The starting design is a 69-residue minibinder set against an N-acetylmuramoyl-L-alanine amidase from Bacteroidaceae. All structures and binding effects described here come from computation, not from measurement.

Target: MDTDSESNYHRSHRRCRRTRPERLYLMIMRTITLIIIHCSATPEGRRLDFETCRRDHIRHRGFTDIGYHFYITRDGEIHRGRPLEKVGAHCKNHNRHSIGICYEGGLSADCTPADTRTLMQKGSMLALLRELRLLFPKALIVGHHDLNPVKPCPCFDAVKEYRF

Starting binder: MDVSKMSKEQVIELLLEGAEMAPEDVYARLEEYEKTKDEEELFNFLKINYGDDFTEKQIKEIVKIIASN

Computed backbone of the complex, before any changes:
């Protein structure tokens, strides 16, 4: 749960031993009713690291920042994207009331939709979702496909997987 | 829908509705347009992000309306 208490604790404004979820309580938050899971549509054997993903969204889509709130690379590292208090850019008609989480992957090596989540990504996603459910206990966890059925994203059944 | 009769405010509301991007993204691009007056850049942004919602002709008309006054 706690990933950043030490750095906060060491400063003179320090010893905020609270984790990243605590910052949500210090801000006026938008109402969150959905946590939406995405994949980057990146084939196995290829990389799409956080900085490249962010740059693609800014440069090619014209966004002010990466559209997701969280991005989980194949090694399971969780990257903070757009701040939670800001509206994301990841799901048409559902951005204002949601948090977007994307994992690197979603295509097999032959570019066919597949559940390519690594064990580390599965663990990180679950840990992240448990923390977010504490902050937003009424939010539903869904896949992009559950809101836009023509898309295979996130290439696994998020509703079934995260029924907690 | 006939966008040629819309006010600038109505066009902006149309761009904010149902977009994959956040309102902040839309406003940032409009502010950039006001600084640069680069109609081609605005057209390309709209084509990339609204190409499934509007025809190319409609996008040209939206640019014209945003560029007016």
């Amino acid at each position: 749960m706690d990933t950043d208490s030490e750095s906060n604790y060491h400063r003179s404004h320090r010893r905020c031993r609270r984790t990243r979820p605590e910052r949500l309580y210090l801000m006026i938050m938008r109402t969150i009713t959905l946590i939406i899971i995405h994949c980057s549509a990146t084939p196995e054997g290829r990389r799409l690291d956080f900085e490249t993903c962010r740059r693609d969204h800014i440069r090619h889509r014209g966004f002010t920042d990466i559209g997701y709130h969280f991005y989980i690379t194949r090694d399971g590292e969780i990257h903070r994207g757009r701040p939670l208090e800001k509206v994301g850019a990841h799901c048409k008609n559902h951005n204002r009331h949601s948090i977007g989480i994307c994992y690197e992957g979603g295509l097999s090596a032959d570019c066919t939709p597949a559940d390519t989540r690594t064990l580390m990504q599965k663990g990180s996603m679950l840990a992240l979702l448990r923390e977010l459910r504490l902050l937003f206990p009424k939010a539903l966890i869904v896949g992009h496909h559950d809101l836009n059925p023509v898309k295979p994203c996130p290439c696994f059944d998020a509703v079934k997987e995260y029924r907690f | 829908m006939d966008v040629s009769k819309m006010s600038k405010e109505q066009v902006i509301e149309l761009l904010l509705e149902g977009a994959e991007m956040a309102p902040e993204d839309v406003y940032a691009r409009l502010e950039e347009y006001e600084k640069t007056k680069d109609e081609e850049e605005l057209f390309n942004f709209l084509k990339i992000n609204y190409g499934d919602d509007f025809t190319e002709k409609q996008i040209k008309e939206i640019v014209k309306i945003i560029a007016s006054n």

The binder meets a site made mostly of target loops. Its loop residues E20 to A22 lie against target R61, F63, V87, H90 and N95. Helix 2 follows, with E24 and D25 forming salt bridges to target K86 and R82, while helix 3 reaches target R61, G62 and K92. Each trial mutates the parent, meaning the best design so far, and is compared with it.

Trial 1 is G18Y+D25H. Loop residue G18 only grazes target K92 and N93, whereas D25 lies against target F63, hydrogen-bonds to T64 and pairs with R82. The mutations are predicted to weaken binding severely. No reliable bound arrangement emerges, so there are no new contacts to read. Losing the aspartate's charge is a plausible cause, though the tyrosine may contribute.

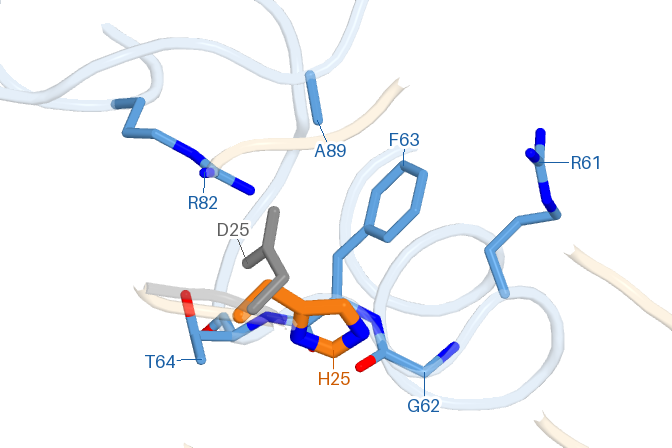
D25H laid onto the parent's pose near target F63, T64 and R82, with the old side chain gray, the new one orange and target residues blue. These views use one predicted model apiece and draw its polar contacts as dashes; a bond that most other predictions lack is treated as absent in the text.

Trial 2, A19L+N49W, changes a loop alanine that skims target K92, N93 and N95, and a helix 3 asparagine that hydrogen-bonds to the backbone and side chain of target R61. The modelled interface deteriorates sharply, leaving the binder's placement uncertain. Tryptophan probably cannot reproduce the bonds of the small amide, and either larger residue could crowd the site.

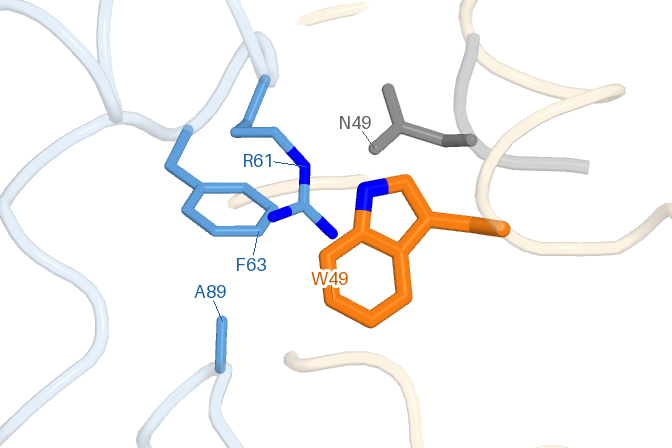
N49W beside target R61, F63 and A89.

In trial 3, P23V+D25N alters helix 2, where P23 rests on target V87 and D25 engages F63, T64 and R82. This is predicted to be very damaging, and no dependable complex results. Asparagine keeps aspartate's shape without its charge, which suggests that the salt bridge matters. However, proline also suits the start of a helix, and the two losses cannot be separated.

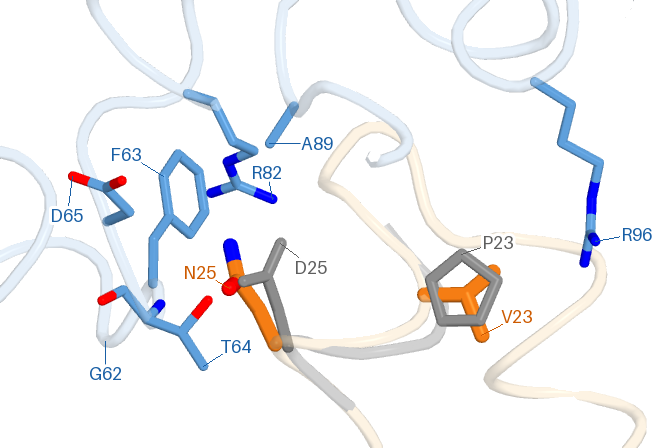
P23V+D25N laid onto the parent's pose, with target T64, R82 and R96.

Trial 4, E24W+D25Y, replaces the helix 2 acids that pair with target K86 and R82. It is predicted to diminish binding greatly. The variant cannot be placed with confidence, presumably because bulky, neutral rings are poor substitutes for carboxylates facing a positive patch.

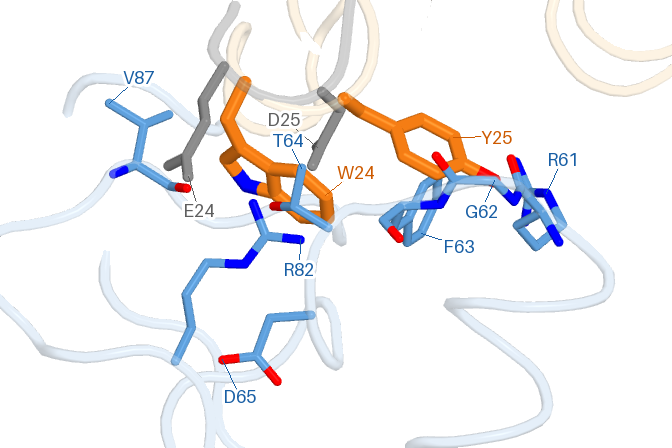
E24W+D25Y overlaid on the parent's pose near target T64, R82 and V87.

Trial 5 is P23E+N49E, at the binder's contacts with target V87 and R61, respectively. The pair is predicted to impair binding heavily, with no trustworthy pose. Glutamate might seem a natural partner for arginine, but it cannot donate a hydrogen bond as asparagine does. It may also be a poor neighbour for the nonpolar V87.

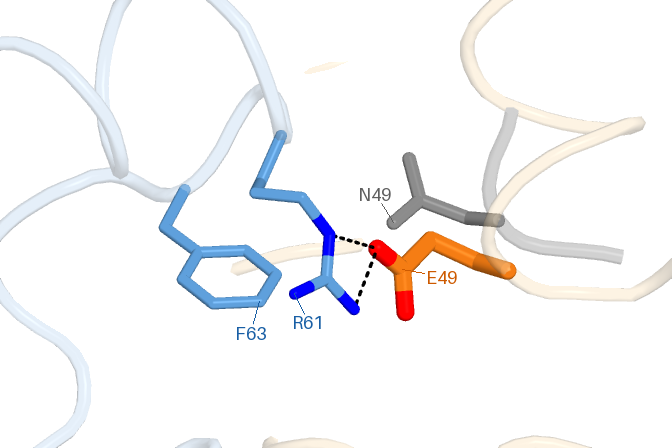
N49E with target R61 and F63.

Trial 6, A22Y+A28S, changes a loop alanine nestled against target V87 and a helix 2 alanine that just reaches T64. Here the modelled interface deteriorates badly, and the binding geometry is unresolved. Serine is a modest change at the margin, so lack of room for tyrosine seems the likelier explanation.

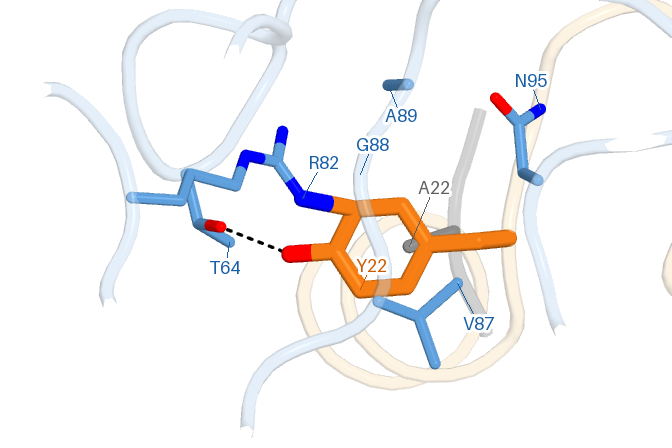
A22Y among target R82, V87, G88 and A89.

In trial 7, G18D+D25M puts an acid at the glycine bordering target K92 and N93 and removes the one bonded to T64 and R82. The exchange is predicted to weaken binding drastically and yields no credible pose. Net charge is unchanged, so the position of the acid may count for more than the total, although losing glycine could also strain the loop.

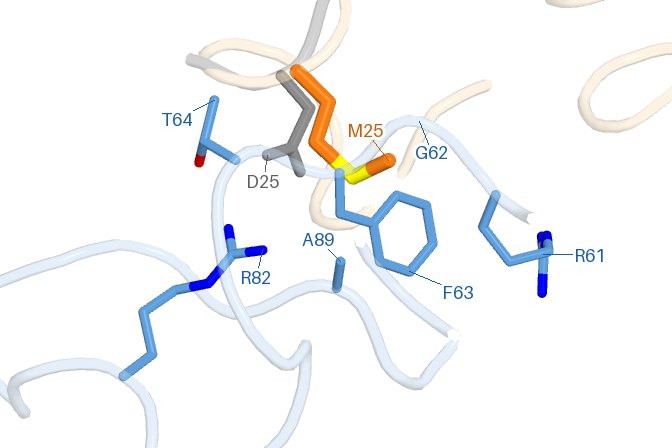
D25M superimposed on the parent's pose beside target F63, T64 and R82.

Trial 8 is E24H+F45Y. Binder E24 pairs with target K86, and F45 in helix 3 lies over target G62. The combination is predicted to be highly damaging. Without a reliable complex, the cause is open: a mostly neutral histidine may forfeit the salt bridge, or the added hydroxyl may fit poorly.

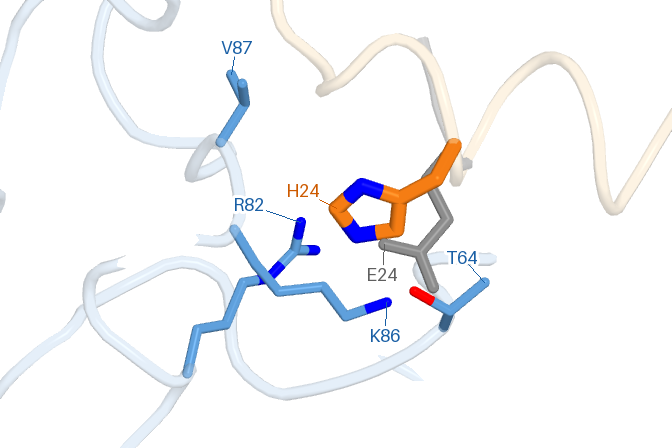
E24H near target R82, K86 and V87.

Trial 9, A19H+I48D, changes the alanine lightly touching target K92, N93 and N95, and the helix 3 isoleucine that leans on R61. It is predicted to impair binding severely, and the binder finds no convincing position. Arginine offers a nonpolar stretch as well as a charge, and aspartate may fail to cover it as isoleucine can. The histidine may share the blame.

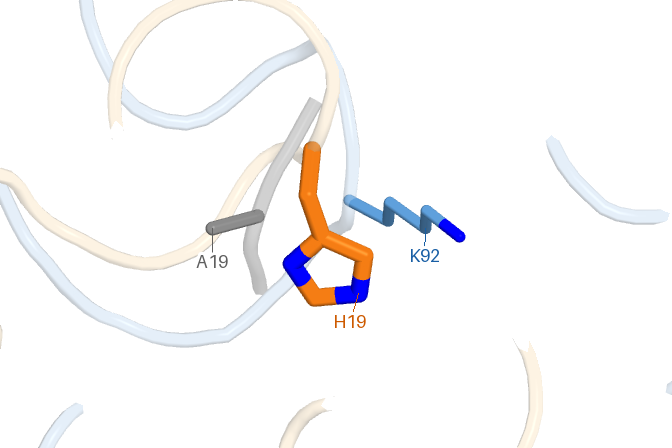
A19H laid onto the parent's pose next to target K92.

Trial 10 is E24D+R29K, both in helix 2. E24 makes the salt bridge to target K86, while R29 only brushes G62. These mutations are predicted to improve binding, and both are carried forward. D24 now merely skims target T64 and K86, K29 still brushes G62, and binder E20 loses its packing against target H90. Both charges are conserved, but the contacts do not explain the gain.

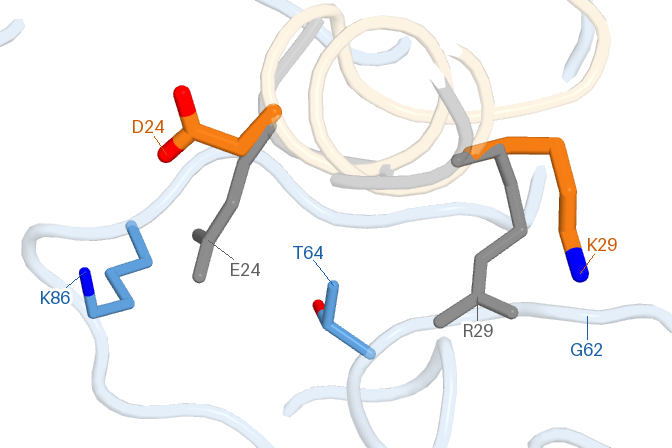
E24D+R29K with target G62, T64 and K86.

Trial 11, M21F+A22Y, changes the loop residues resting on target F63 and V87. Relative to the new parent, the modelled interface deteriorates greatly, with no secure pose. A22Y has now fared badly alongside two different mutations, which supports crowding at position 22 without proving it.

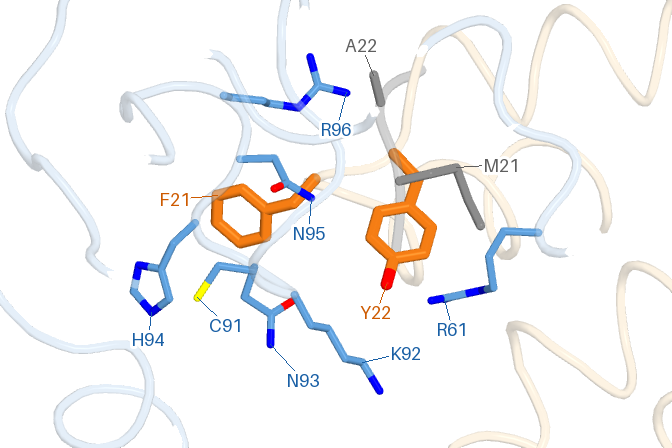
M21F+A22Y overlaid on the parent's pose, with target R61, K92, N95 and R96.

Trial 12 is E20L+D24L. In this parent, E20 lies against target K92 and hydrogen-bonds through its backbone to N95, while D24 sits at the fringe of T64 and K86. The leucines are predicted to diminish binding sharply, and their contacts cannot be established. Removing two negative charges probably reduces attraction to a site rich in lysine and arginine.

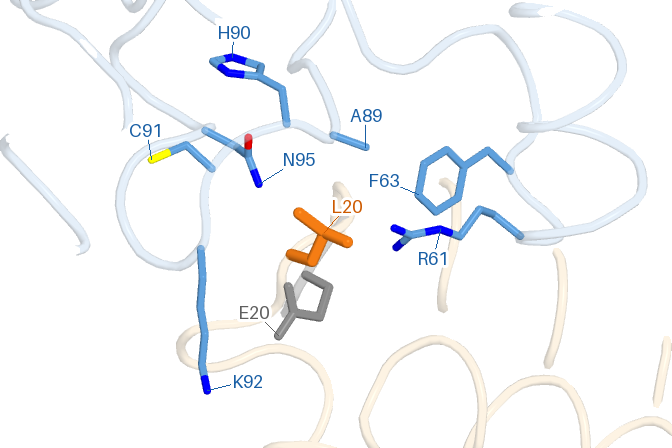
E20L among target R61, H90, K92 and N95.

In trial 13, A22N+P23R replaces the alanine against target V87 and the proline that now rests on R96. This is predicted to be strongly damaging, and no well-defined complex forms in the model. Asparagine may be too large or polar for its spot, and the new arginine could repel target R96.

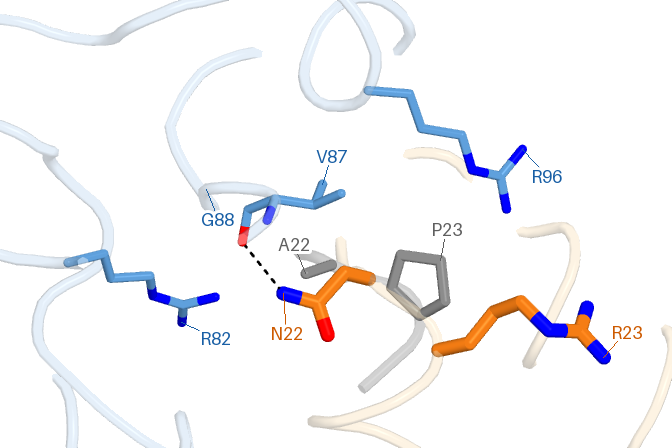
A22N+P23R near target R82, V87 and R96.

Trial 14, A22I+P23I, puts isoleucines at those same contacts with target V87 and R96. It is predicted to weaken binding greatly, again without a dependable pose. Since polar and nonpolar pairs both fare poorly, size and backbone shape appear to matter more here than hydrophobicity.

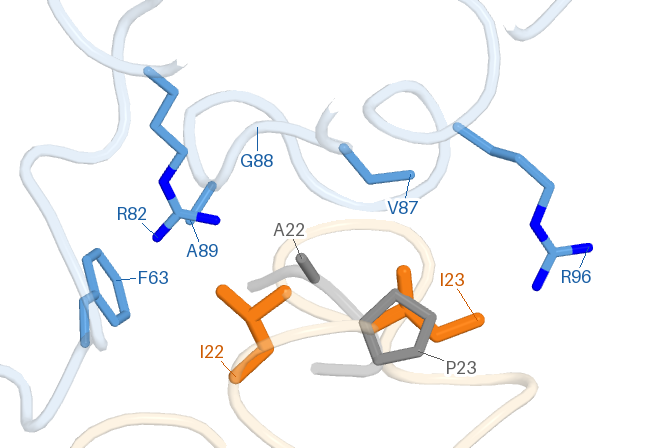
A22I+P23I beside target F63, V87 and R96.

Trial 15 is D24N+F45N. D24 grazes target T64 and K86, and F45 now covers R61 and G62. The pair is predicted to be tolerated, with binding about unchanged, so the parent stays. N24 only skims target T64, while N45 hydrogen-bonds to the backbone of R61. Elsewhere, binder A19 gains a backbone hydrogen bond to target N95, and binder E20 and D53 settle against target H90 and K92. Apparently neither the charge at 24 nor the ring at 45 is essential, though the new contacts may offset their loss.

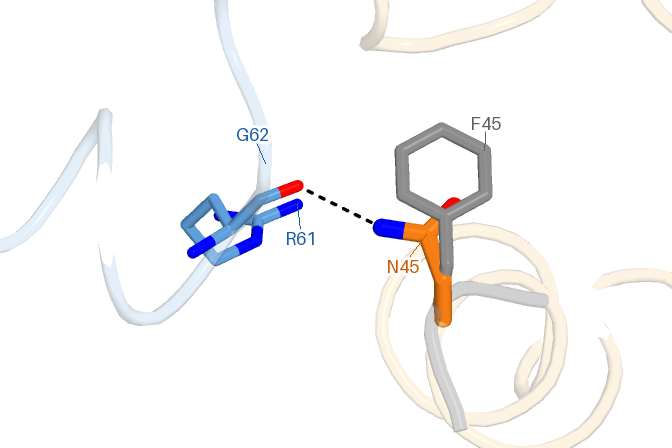
F45N with target R61 and G62.

Trial 16, F45M+Y50F, alters helix 3, where F45 lies on target R61 and G62 and Y50 makes no lasting target contact. The mutations are predicted to strengthen binding, and both join the parent. Neither new side chain touches the target consistently. However, binder D24 forms a salt bridge with target K86, and binder E20 and K29 close onto target H90 and G62. The benefit may be indirect, through a shift in how the helices pack.

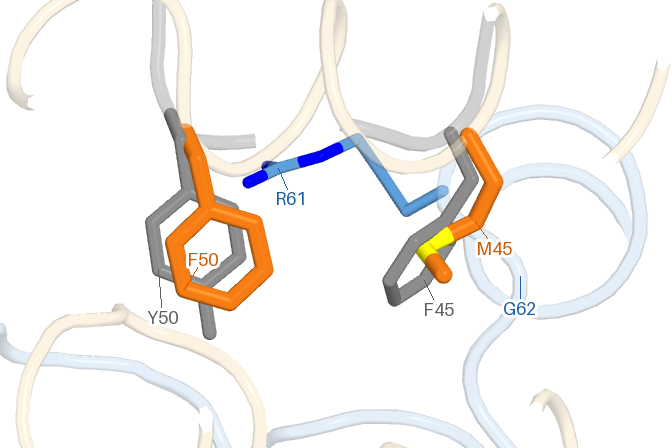
F45M+Y50F shown with target R61 and G62.

Trial 17 is E20P+M21V. Binder E20 currently pairs with target R61, lies against H90 and C91, and hydrogen-bonds through its backbone to N95. M21 rests on target F63. The change is predicted to boost binding, and both mutations are kept. P20 sits against target K92 and retains the bond to N95, while V21 still meets F63. The backbones of binder G18 and A19 gain hydrogen bonds to target N93 and N95, and binder D53 gains packing against K92, although K29 draws back from target G62. Proline and valine restrict backbone motion, so together they may hold the loop in a shape worth more than the lost salt bridge.

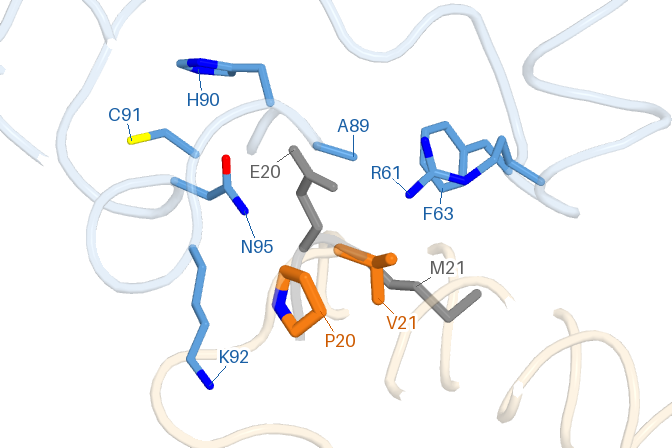
E20P+M21V among target R61, F63, K92 and N95.

The best design overall carries E20P+M21V+E24D+R29K+F45M+Y50F. It is predicted to bind far better than the starting design, and its interface is modelled with confidence.

Final binder: MDVSKMSKEQVIELLLEGAPVAPDDVYAKLEEYEKTKDEEELFNMLKINFGDDFTEKQIKEIVKIIASN

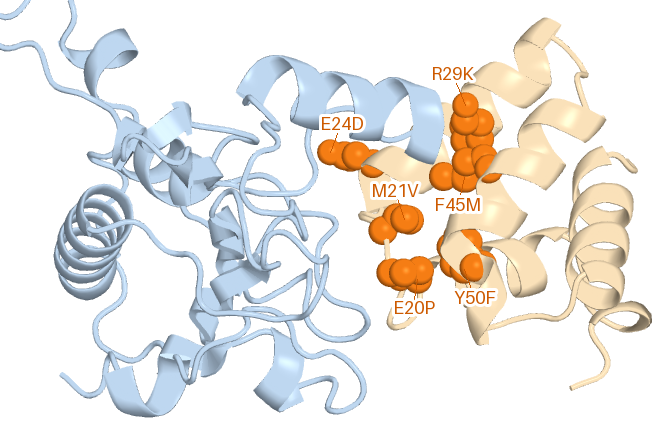
The final complex, with the target pale blue, the binder pale orange and the side chains that differ from the start as orange spheres.

For this target, the predictions favor an aspartate at binder position 25, lying on target F63 and bonding to T64 and R82. In helix 3, they favor nonpolar I48 and the amide of N49 against target R61, with acidic D53 meeting K92. An aspartate at 24 pairs with target K86, though asparagine is tolerated there in one combination, and position 45 need not be aromatic.

Along the loop and into helix 2, they favor compact side chains: P20 on target K92, V21 on F63, and A22 and P23 on V87. The binder's backbone at L16 and G18 to P20 supplies hydrogen bonds to target R96, N93 and N95. Because mutations come in pairs, individual effects remain inferences, but the predictions argue against enlarging G18, A19 or A22 and against replacing P23, D25, I48 or N49.